The target is choline kinase.

Target sequence: MKAVILTAGQGTRLRPMTDDFPKCLIPVNGKPIIQYQLECIEKNGIGECIIVVGFKGEMVERHLGSQFGNTKLIYIKNDWFKETNNIYSLWLARHHLLEDIILLEGDVLFKPHLLEEIQRSPHPNLAVVDKFQSPMNGTIISANSGFATDMILKINQPVDFDYRDALKTVNIYTFSRATLQDHLLPALEVLVSEGQTDQFYERAIAQLIAQGDLLLATHLIGNGNWAEIDELEDLRKAEEIVARWAN

Starting nanobody, numbered sequentially rather than by an antibody scheme: QVQLQESGGGLVQAGGSLRLSCAVSGSNFRAGAMGWYRQAPGKQREFVASIGTSGRTKYRDSVKGRFTISRDNAKNTVYLQMNSLKPEDTAVYYCNALVELLGPTFVLEMYWGQGTQVTVSS

Computed backbone of the complex, before any changes:
Amino acid sequence: MKAVILTAGQGTRLRPMTDDFPKCLIPVNGKPIIQYQLECIEKNGIGECIIVVGFKGEMVERHLGSQFGNTKLIYIKNDWFKETNNIYSLWLARHHLLEDIILLEGDVLFKPHLLEEIQRSPHPNLAVVDKFQSPMNGTIISANSGFATDMILKINQPVDFDYRDALKTVNIYTFSRATLQDHLLPALEVLVSEGQTDQFYERAIAQLIAQGDLLLATHLIGNGNWAEIDELEDLRKAEEIVARWAN
Amino acid sequence: QVQLQESGGGLVQAGGSLRLSCAVSGSNFRAGAMGWYRQAPGKQREFVASIGTSGRTKYRDSVKGRFTISRDNAKNTVYLQMNSLKPEDTAVYYCNALVELLGPTFVLEMYWGQGTQVTVSS
């Protein structure tokens, strides 16, 4: 199993902090966001982590080096990070996706035992989710009996959308090697070859679910067990949440 | 190594003005974004304003138009001009800075000042 971290973006909503530094290196309680993720990856015996960088990628490489404990770090550069989104970053990593993966975004913090929990799952494909609560924003999942029935990107959510039973994606996934080779990588290649490089990779996942080509289990992480850092106020909230995990 | 020291707090009547300063001191560092936060008794610390090295600013909505953040890069100093002060602005004001420590290993840390009291009487 490999880890994949997508962290090429400019972090524009965290400006002016991200004017000079990549989002994943911004400290939370004195530790960079990406270091929390790498500690969990290394602790769980994952020997390789693919890191897709773009904006200020040289700083990420200088900070982390080529090794984190027992985990080898491999960098892939998205030189088109201003014009593209995470679908393109994931597609650039395609030649490294030859085994089961854990897929992460570089702006999410999560409870220390999450990766242990999802590695114990019997399901080959899994999405980490939380119950939707205002003011959460982004991609949601409808599920039945612990499996996704629909994945609905933000652009497809009307103003009066009913969120009562919706699950918010945490942007943490596992995919089996077979799913990557037979379904996800071919879907990404089609979308990228059609010029759809400014999309979220979740567009490919949503398409596969709708076509019946992907069985995606849900794993409920729960309120207070994760944080997404998009804006300056999120940093304060994340510090409170992470501090509770240390106890 | 790197220290932040606020100054300029005090007691002022509602409608008055104060100017806070915060100097970043030390050796072998480069200051990135700098900002101001505040904490009233029994409340959580909240964002007030921030400014980047190029002068890009961000403000809490409740202070927009009343507060102005500025910086002097040569002095590694950030300022908060607070006009039209209200009793609700009463708090301890903390500065912070995102600081790159210069050396053989890249290190990026958030540093905080000790705080300065601002009290706005009605």

Every structure and outcome here is a computed view of the interface, and none is a laboratory measurement.

Which direction does the predicted affinity move with arginine in place of the binder's Leu98? Prediction: steeply downward. Leu98, in CDR3, rests against the target's Met17, Phe21 and Pro27, whereas the mutant has no reliable bound arrangement. A charge is probably unwelcome on so greasy a patch.

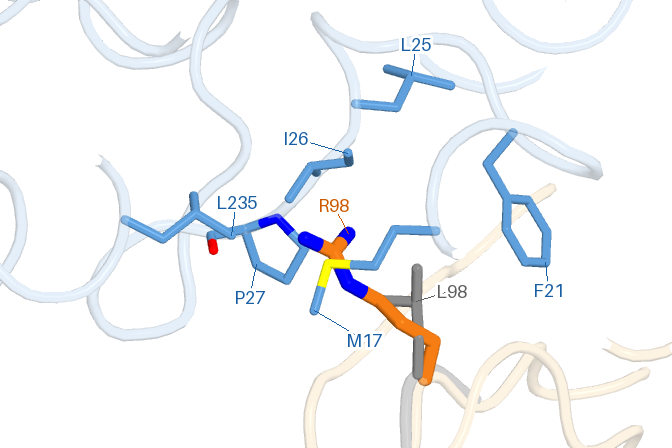
Arginine in place of Leu98, overlaid on the earlier pose near the target's Met17, Phe21 and Pro27, with the old side chain gray, the new one orange and target residues blue. Each close-up shows one of several predicted models, with close polar atoms joined by dashes; some don't hold up in repeat predictions, and the text doesn't count them.

Would swapping the running best, still the starting design, for a mutant with alanine in place of Leu98 improve our hit? Prediction: no, a large setback. Again the binder cannot be placed with confidence. Alanine brings no charge, so the likely trouble is a methyl group too short to cover the same patch.

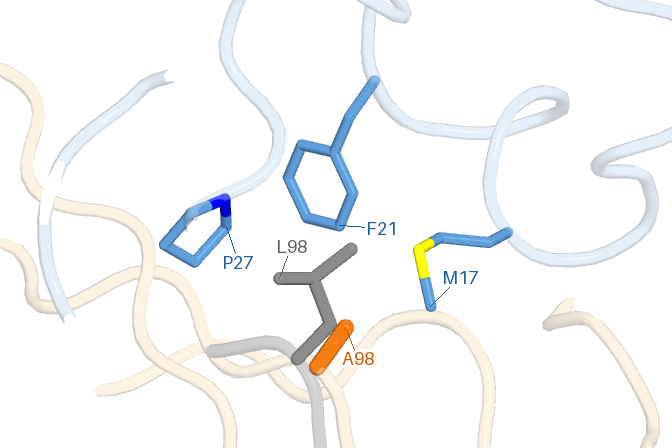
Alanine in place of Leu98, with the target's Met17, Phe21 and Pro27.

True or false: with isoleucine in place of Glu109, the modelled binding is less tight than the running best's? Prediction: false; it is tighter, and this edit is carried forward. Both side chains at this CDR3 position only graze the target's Pro27, so the contacts do not explain the gain.

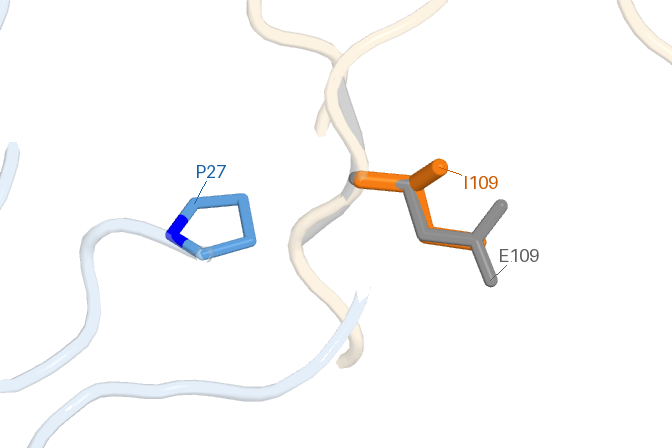
Isoleucine in place of Glu109, with the target's Pro27.

Where does the expected affinity go with lysine in place of Leu98? Prediction: far downward. Leucine's contacts with the target's Met17, Phe21 and Pro27 give way to an uncertain pose. Together, the three replacements suggest that this position needs both hydrophobic bulk and an absence of charge.

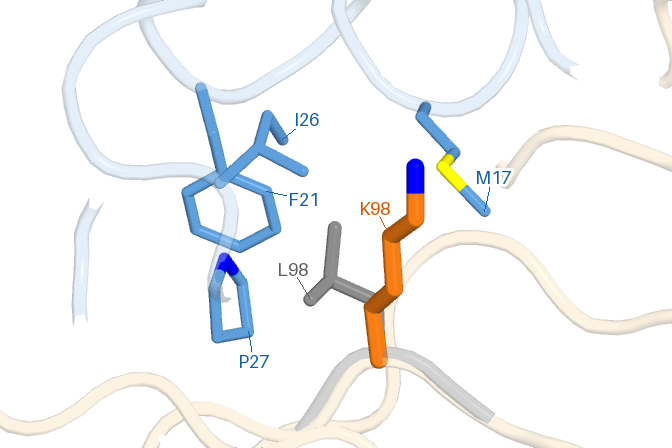
Lysine in place of Leu98, overlaid on the earlier pose near the target's Met17, Phe21 and Pro27.

Would asparagine in place of Arg56 give us a better hit than the running best? Prediction: no, a setback. Arg56, in CDR2, lies along the target's Arg15, Pro16 and Asp19 and forms a salt bridge with Asp19. The shorter, neutral asparagine merely brushes all three. It removes a positive charge close to Arg15, but that relief apparently cannot repay the lost bridge and packing.

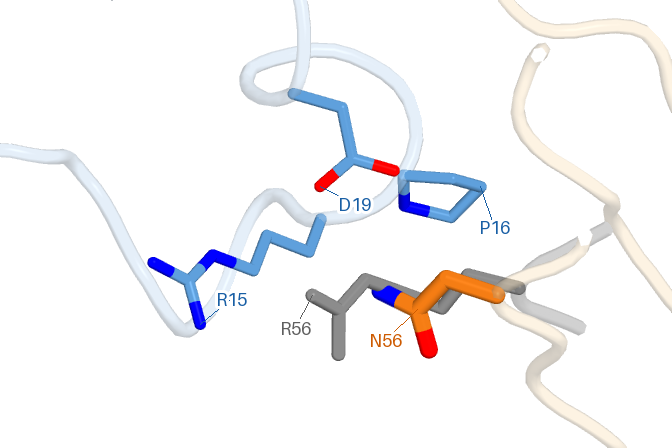
Asparagine in place of Arg56, with the target's Arg15, Pro16 and Asp19.

True or false: with arginine in place of Thr53 and glutamate in place of Phe106, the mutant is expected to bind less tightly than the running best? Prediction: true, less tightly. In CDR2, Thr53 hydrogen-bonds to the target's Asp20, while arginine only skims Asp20 and Phe21. In CDR3, Phe106 packs against the target's Phe21, Leu25, Met59 and His63, and its backbone hydrogen-bonds to His63. Glutamate trades all that for a salt bridge to the target's Arg62.

Elsewhere, the binder's Tyr37 gains a hydrogen bond to the backbone of the target's Leu232, and its Arg45 meets the target's like-charged Arg236. The losses seem to outweigh the gains, though neither edit can be blamed alone.

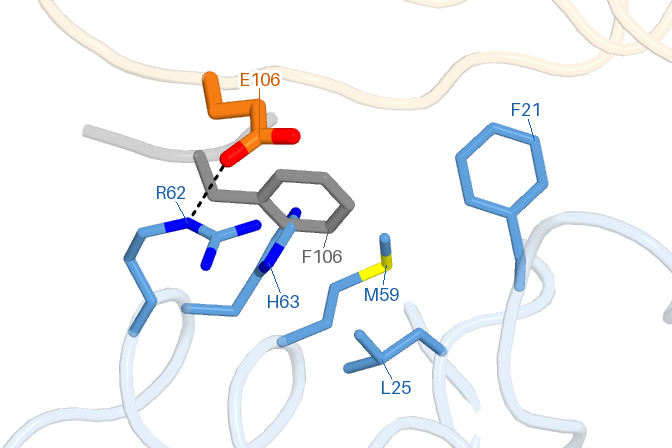
Glutamate in place of Phe106, with the target's Phe21, Leu25, Met59, Arg62 and His63.

Which way does the computed affinity move with arginine in place of Lys58 and alanine in place of Leu98? Prediction: sharply downward. Lys58, in CDR2, hydrogen-bonds to the backbone of the target's Arg13 and touches Leu232, while Leu98 covers the hydrophobic patch. The mutant yields no dependable pose. Since alanine at 98 causes a large drop by itself, we learn little about arginine at 58.

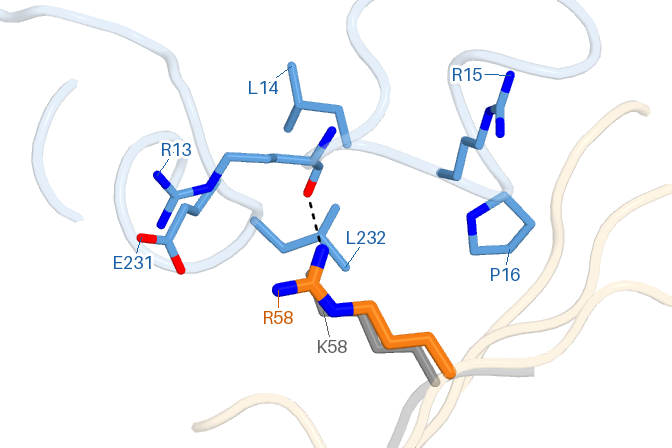
Arginine in place of Lys58, with the target's Arg13, Arg15, Pro16 and Leu232.

Would trading the running best for a mutant with serine in place of Arg56 improve our hit? Prediction: no, a step back. Serine hydrogen-bonds to the target's Asp19, but gives up the salt bridge and the packing along Arg15, Pro16 and Asp19. A small neutral partner seems a poor substitute for a long charged one.

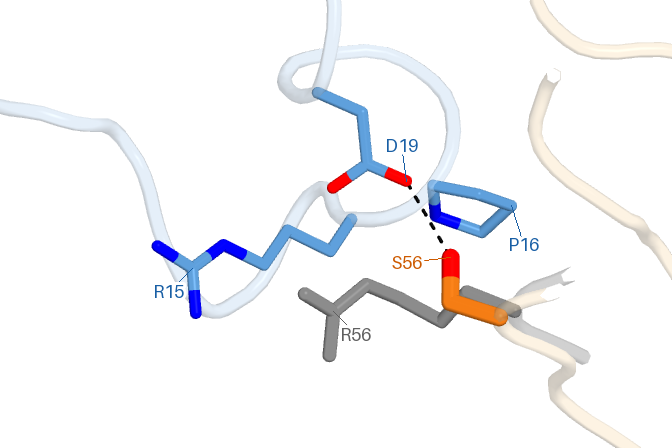
Serine in place of Arg56, with the target's Arg15, Pro16 and Asp19.

True or false: aspartate in place of Glu100, together with glutamate in place of Val107, loosens the predicted binding? Prediction: true, and by a lot. In the running best's CDR3, Glu100 leans on the target's Phe21 and forms a salt bridge with Arg62, while Val107 hardly reaches His63. The mutant's placement is uncertain. Aspartate may be too short for the bridge, or the added charge may disturb the loop; the pair cannot tell us which.

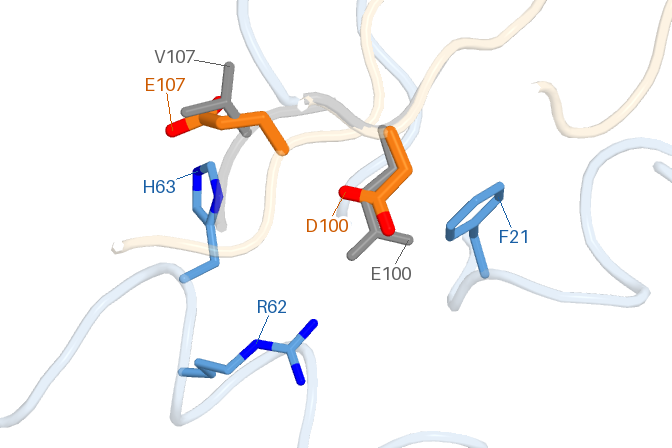
Aspartate in place of Glu100 and glutamate in place of Val107, overlaid on the earlier pose near the target's Phe21, Arg62 and His63.

Which direction does the modelled affinity take with valine in place of Ala33 and isoleucine in place of Leu108? Prediction: upward, and both edits join Ile109 in the running best. Val33, in CDR1, keeps alanine's contacts with the target's Pro16 and Met17 and adds a hydrogen bond from its own backbone to Asp20. Ile108, in CDR3, stays against the target's Phe21 and Leu25 but exchanges Pro27 for His63.

The backbone of the binder's Thr53 also gains a bond to Asp20, while its Lys58 loses contact with Leu232, and its Glu100 and Phe106 with Phe21. These modest changes in hydrophobic shape may seat the binder better around Asp20, but the credit belongs to the pair.

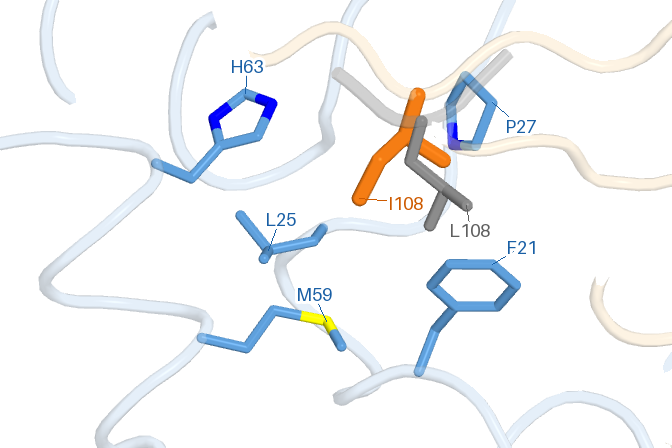
Isoleucine in place of Leu108, with the target's Phe21, Leu25, Pro27 and His63.

Would phenylalanine in place of Arg56, along with leucine in place of Val107, improve on the running best? Prediction: no, a major setback. The ring still lies against the target's Arg15 and Pro16, but arginine's contact and salt bridge with Asp19 are gone. Leucine, like valine, scarcely meets the target's His63. The lost bridge is a plausible cause, although the edits are not separated.

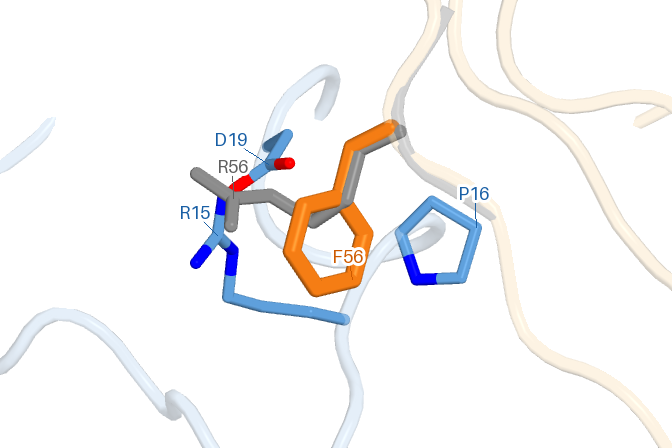
Phenylalanine in place of Arg56, with the target's Arg15, Pro16 and Asp19.

True or false: with alanine in place of Ser50 and tyrosine in place of Gly52, the computed binding is less tight than the running best's? Prediction: true, much less tight. Both sit in CDR2, where Ser50 touches the target's Pro16 and Gly52 just brushes Pro16 and Asp20. In the mutant the whole pose shifts. Ala50 meets the target's Leu232, and Tyr52 presses on Pro16, Met17 and Asp20 while hydrogen-bonding to the Leu232 backbone.

The binder's Val33 leaves Pro16 and Met17 for Leu232, which its Phe47 no longer touches. Its Tyr37 bonds to the Leu232 backbone, and its Arg30 approaches the target's like-charged Lys56. Perhaps a ring cannot fit where glycine sits without displacing the binder, though alanine may contribute too.

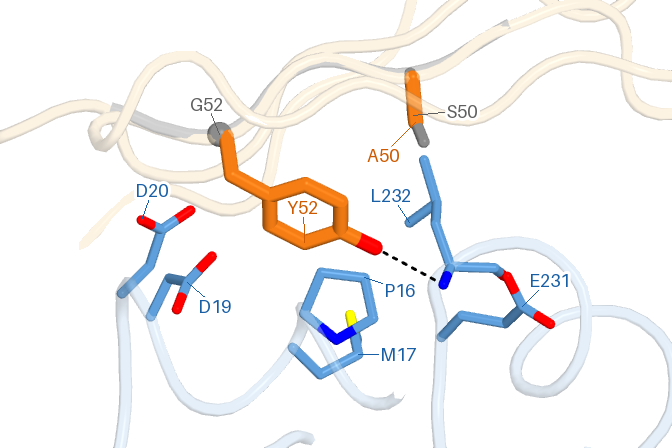
Alanine in place of Ser50 and tyrosine in place of Gly52, with the old binder overlaid on the new pose near the target's Pro16, Met17, Asp20 and Leu232.

What happens to the predicted affinity with arginine in place of Thr53 as the only edit? Prediction: it moves downward. Arginine keeps the backbone hydrogen bond and the packing against the target's Asp20, but loses threonine's side-chain hydrogen bond and forms no salt bridge. A well-placed hydroxyl appears to be worth more here than an opposite charge.

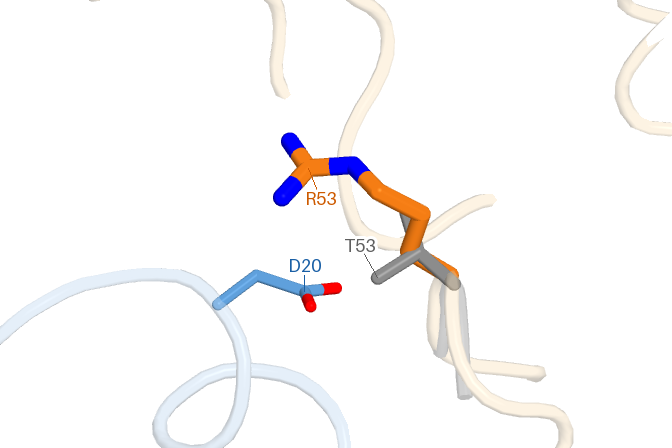
Arginine in place of Thr53, with the target's Asp20.

Would proline in place of Ala31 improve our hit? Prediction: no, it is a lateral change, and alanine stays. Neither residue at this CDR1 position makes lasting contact with the target, which probably explains the indifference.

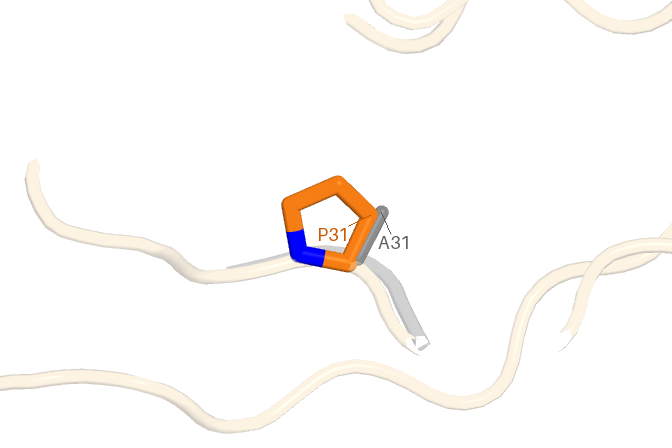
Proline in place of Ala31, with no target residue near enough to be drawn.

True or false: with tryptophan in place of Met110, the mutant is modelled to bind less tightly than the running best? Prediction: false; it binds more tightly and becomes the running best. In CDR3, Met110 only grazes the target's Met17 and Pro27, whereas tryptophan settles against Met17. Its broad ring probably covers hydrophobic surface that methionine leaves underused.

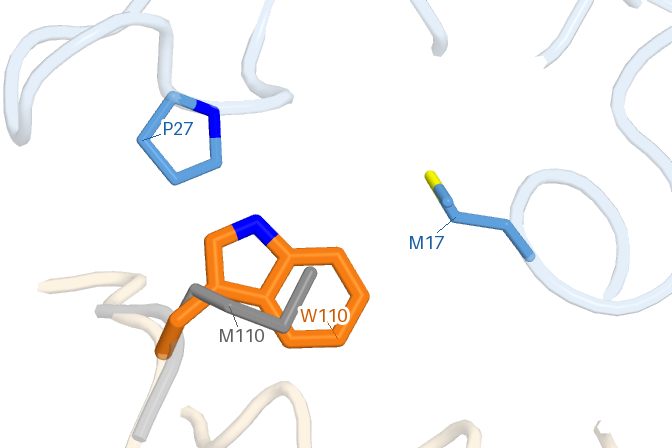
Tryptophan in place of Met110, with the target's Met17 and Pro27.

Which direction does the expected affinity move with threonine in place of Arg56? Prediction: downward. Threonine touches the target's Pro16 and hydrogen-bonds to Asp19, but loses the salt bridge and the packing on Arg15 and Asp19. The binder's Leu98 also loses contact with Met17, and its Glu100 a hydrogen bond to His63. Every replacement tried at 56 lacks arginine's charge and reach, which likely explains their shared decline.

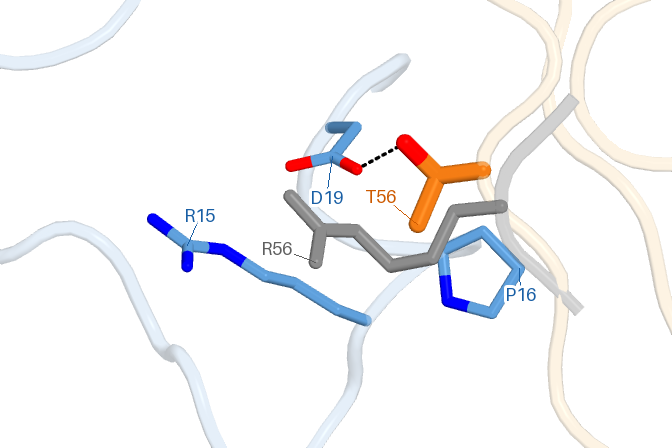
Threonine in place of Arg56, with the target's Arg15, Pro16 and Asp19.

The best design overall carries Val33, Ile108, Ile109 and Trp110. It has a confidently modelled interface and is predicted to bind far better than the starting nanobody.

Final sequence: QVQLQESGGGLVQAGGSLRLSCAVSGSNFRAGVMGWYRQAPGKQREFVASIGTSGRTKYRDSVKGRFTISRDNAKNTVYLQMNSLKPEDTAVYYCNALVELLGPTFVIIWYWGQGTQVTVSS

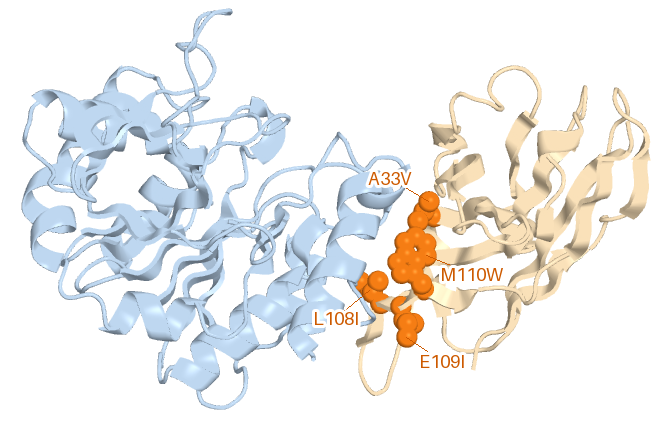
The whole final complex, with the target pale blue, the binder pale orange and the side chains that differ from the start as orange spheres.

What does this target want from a binder? The predictions favor hydrophobic cover for its Pro16, Met17, Phe21, Leu25 and Pro27, supplied by the binder's Leu98 above all, with Val33, Ile108 and Trp110. The framework's Phe47 rests on the target's Leu232, and isoleucine is preferred to glutamate at binder position 109 for reasons the contacts leave open.

Around that core, the predictions favor precise polar partners: a long, positive Arg56 for the target's Asp19 and the hydroxyl of Thr53 for its Asp20. The binder's Glu100 pairs with the target's Arg62 and His63, and Phe106 packs against both, though these two binder positions are only ever edited alongside others. The changes to avoid are charge or lost bulk at 98, a neutral residue at 56, arginine at 53 and, more tentatively, a large ring at 52.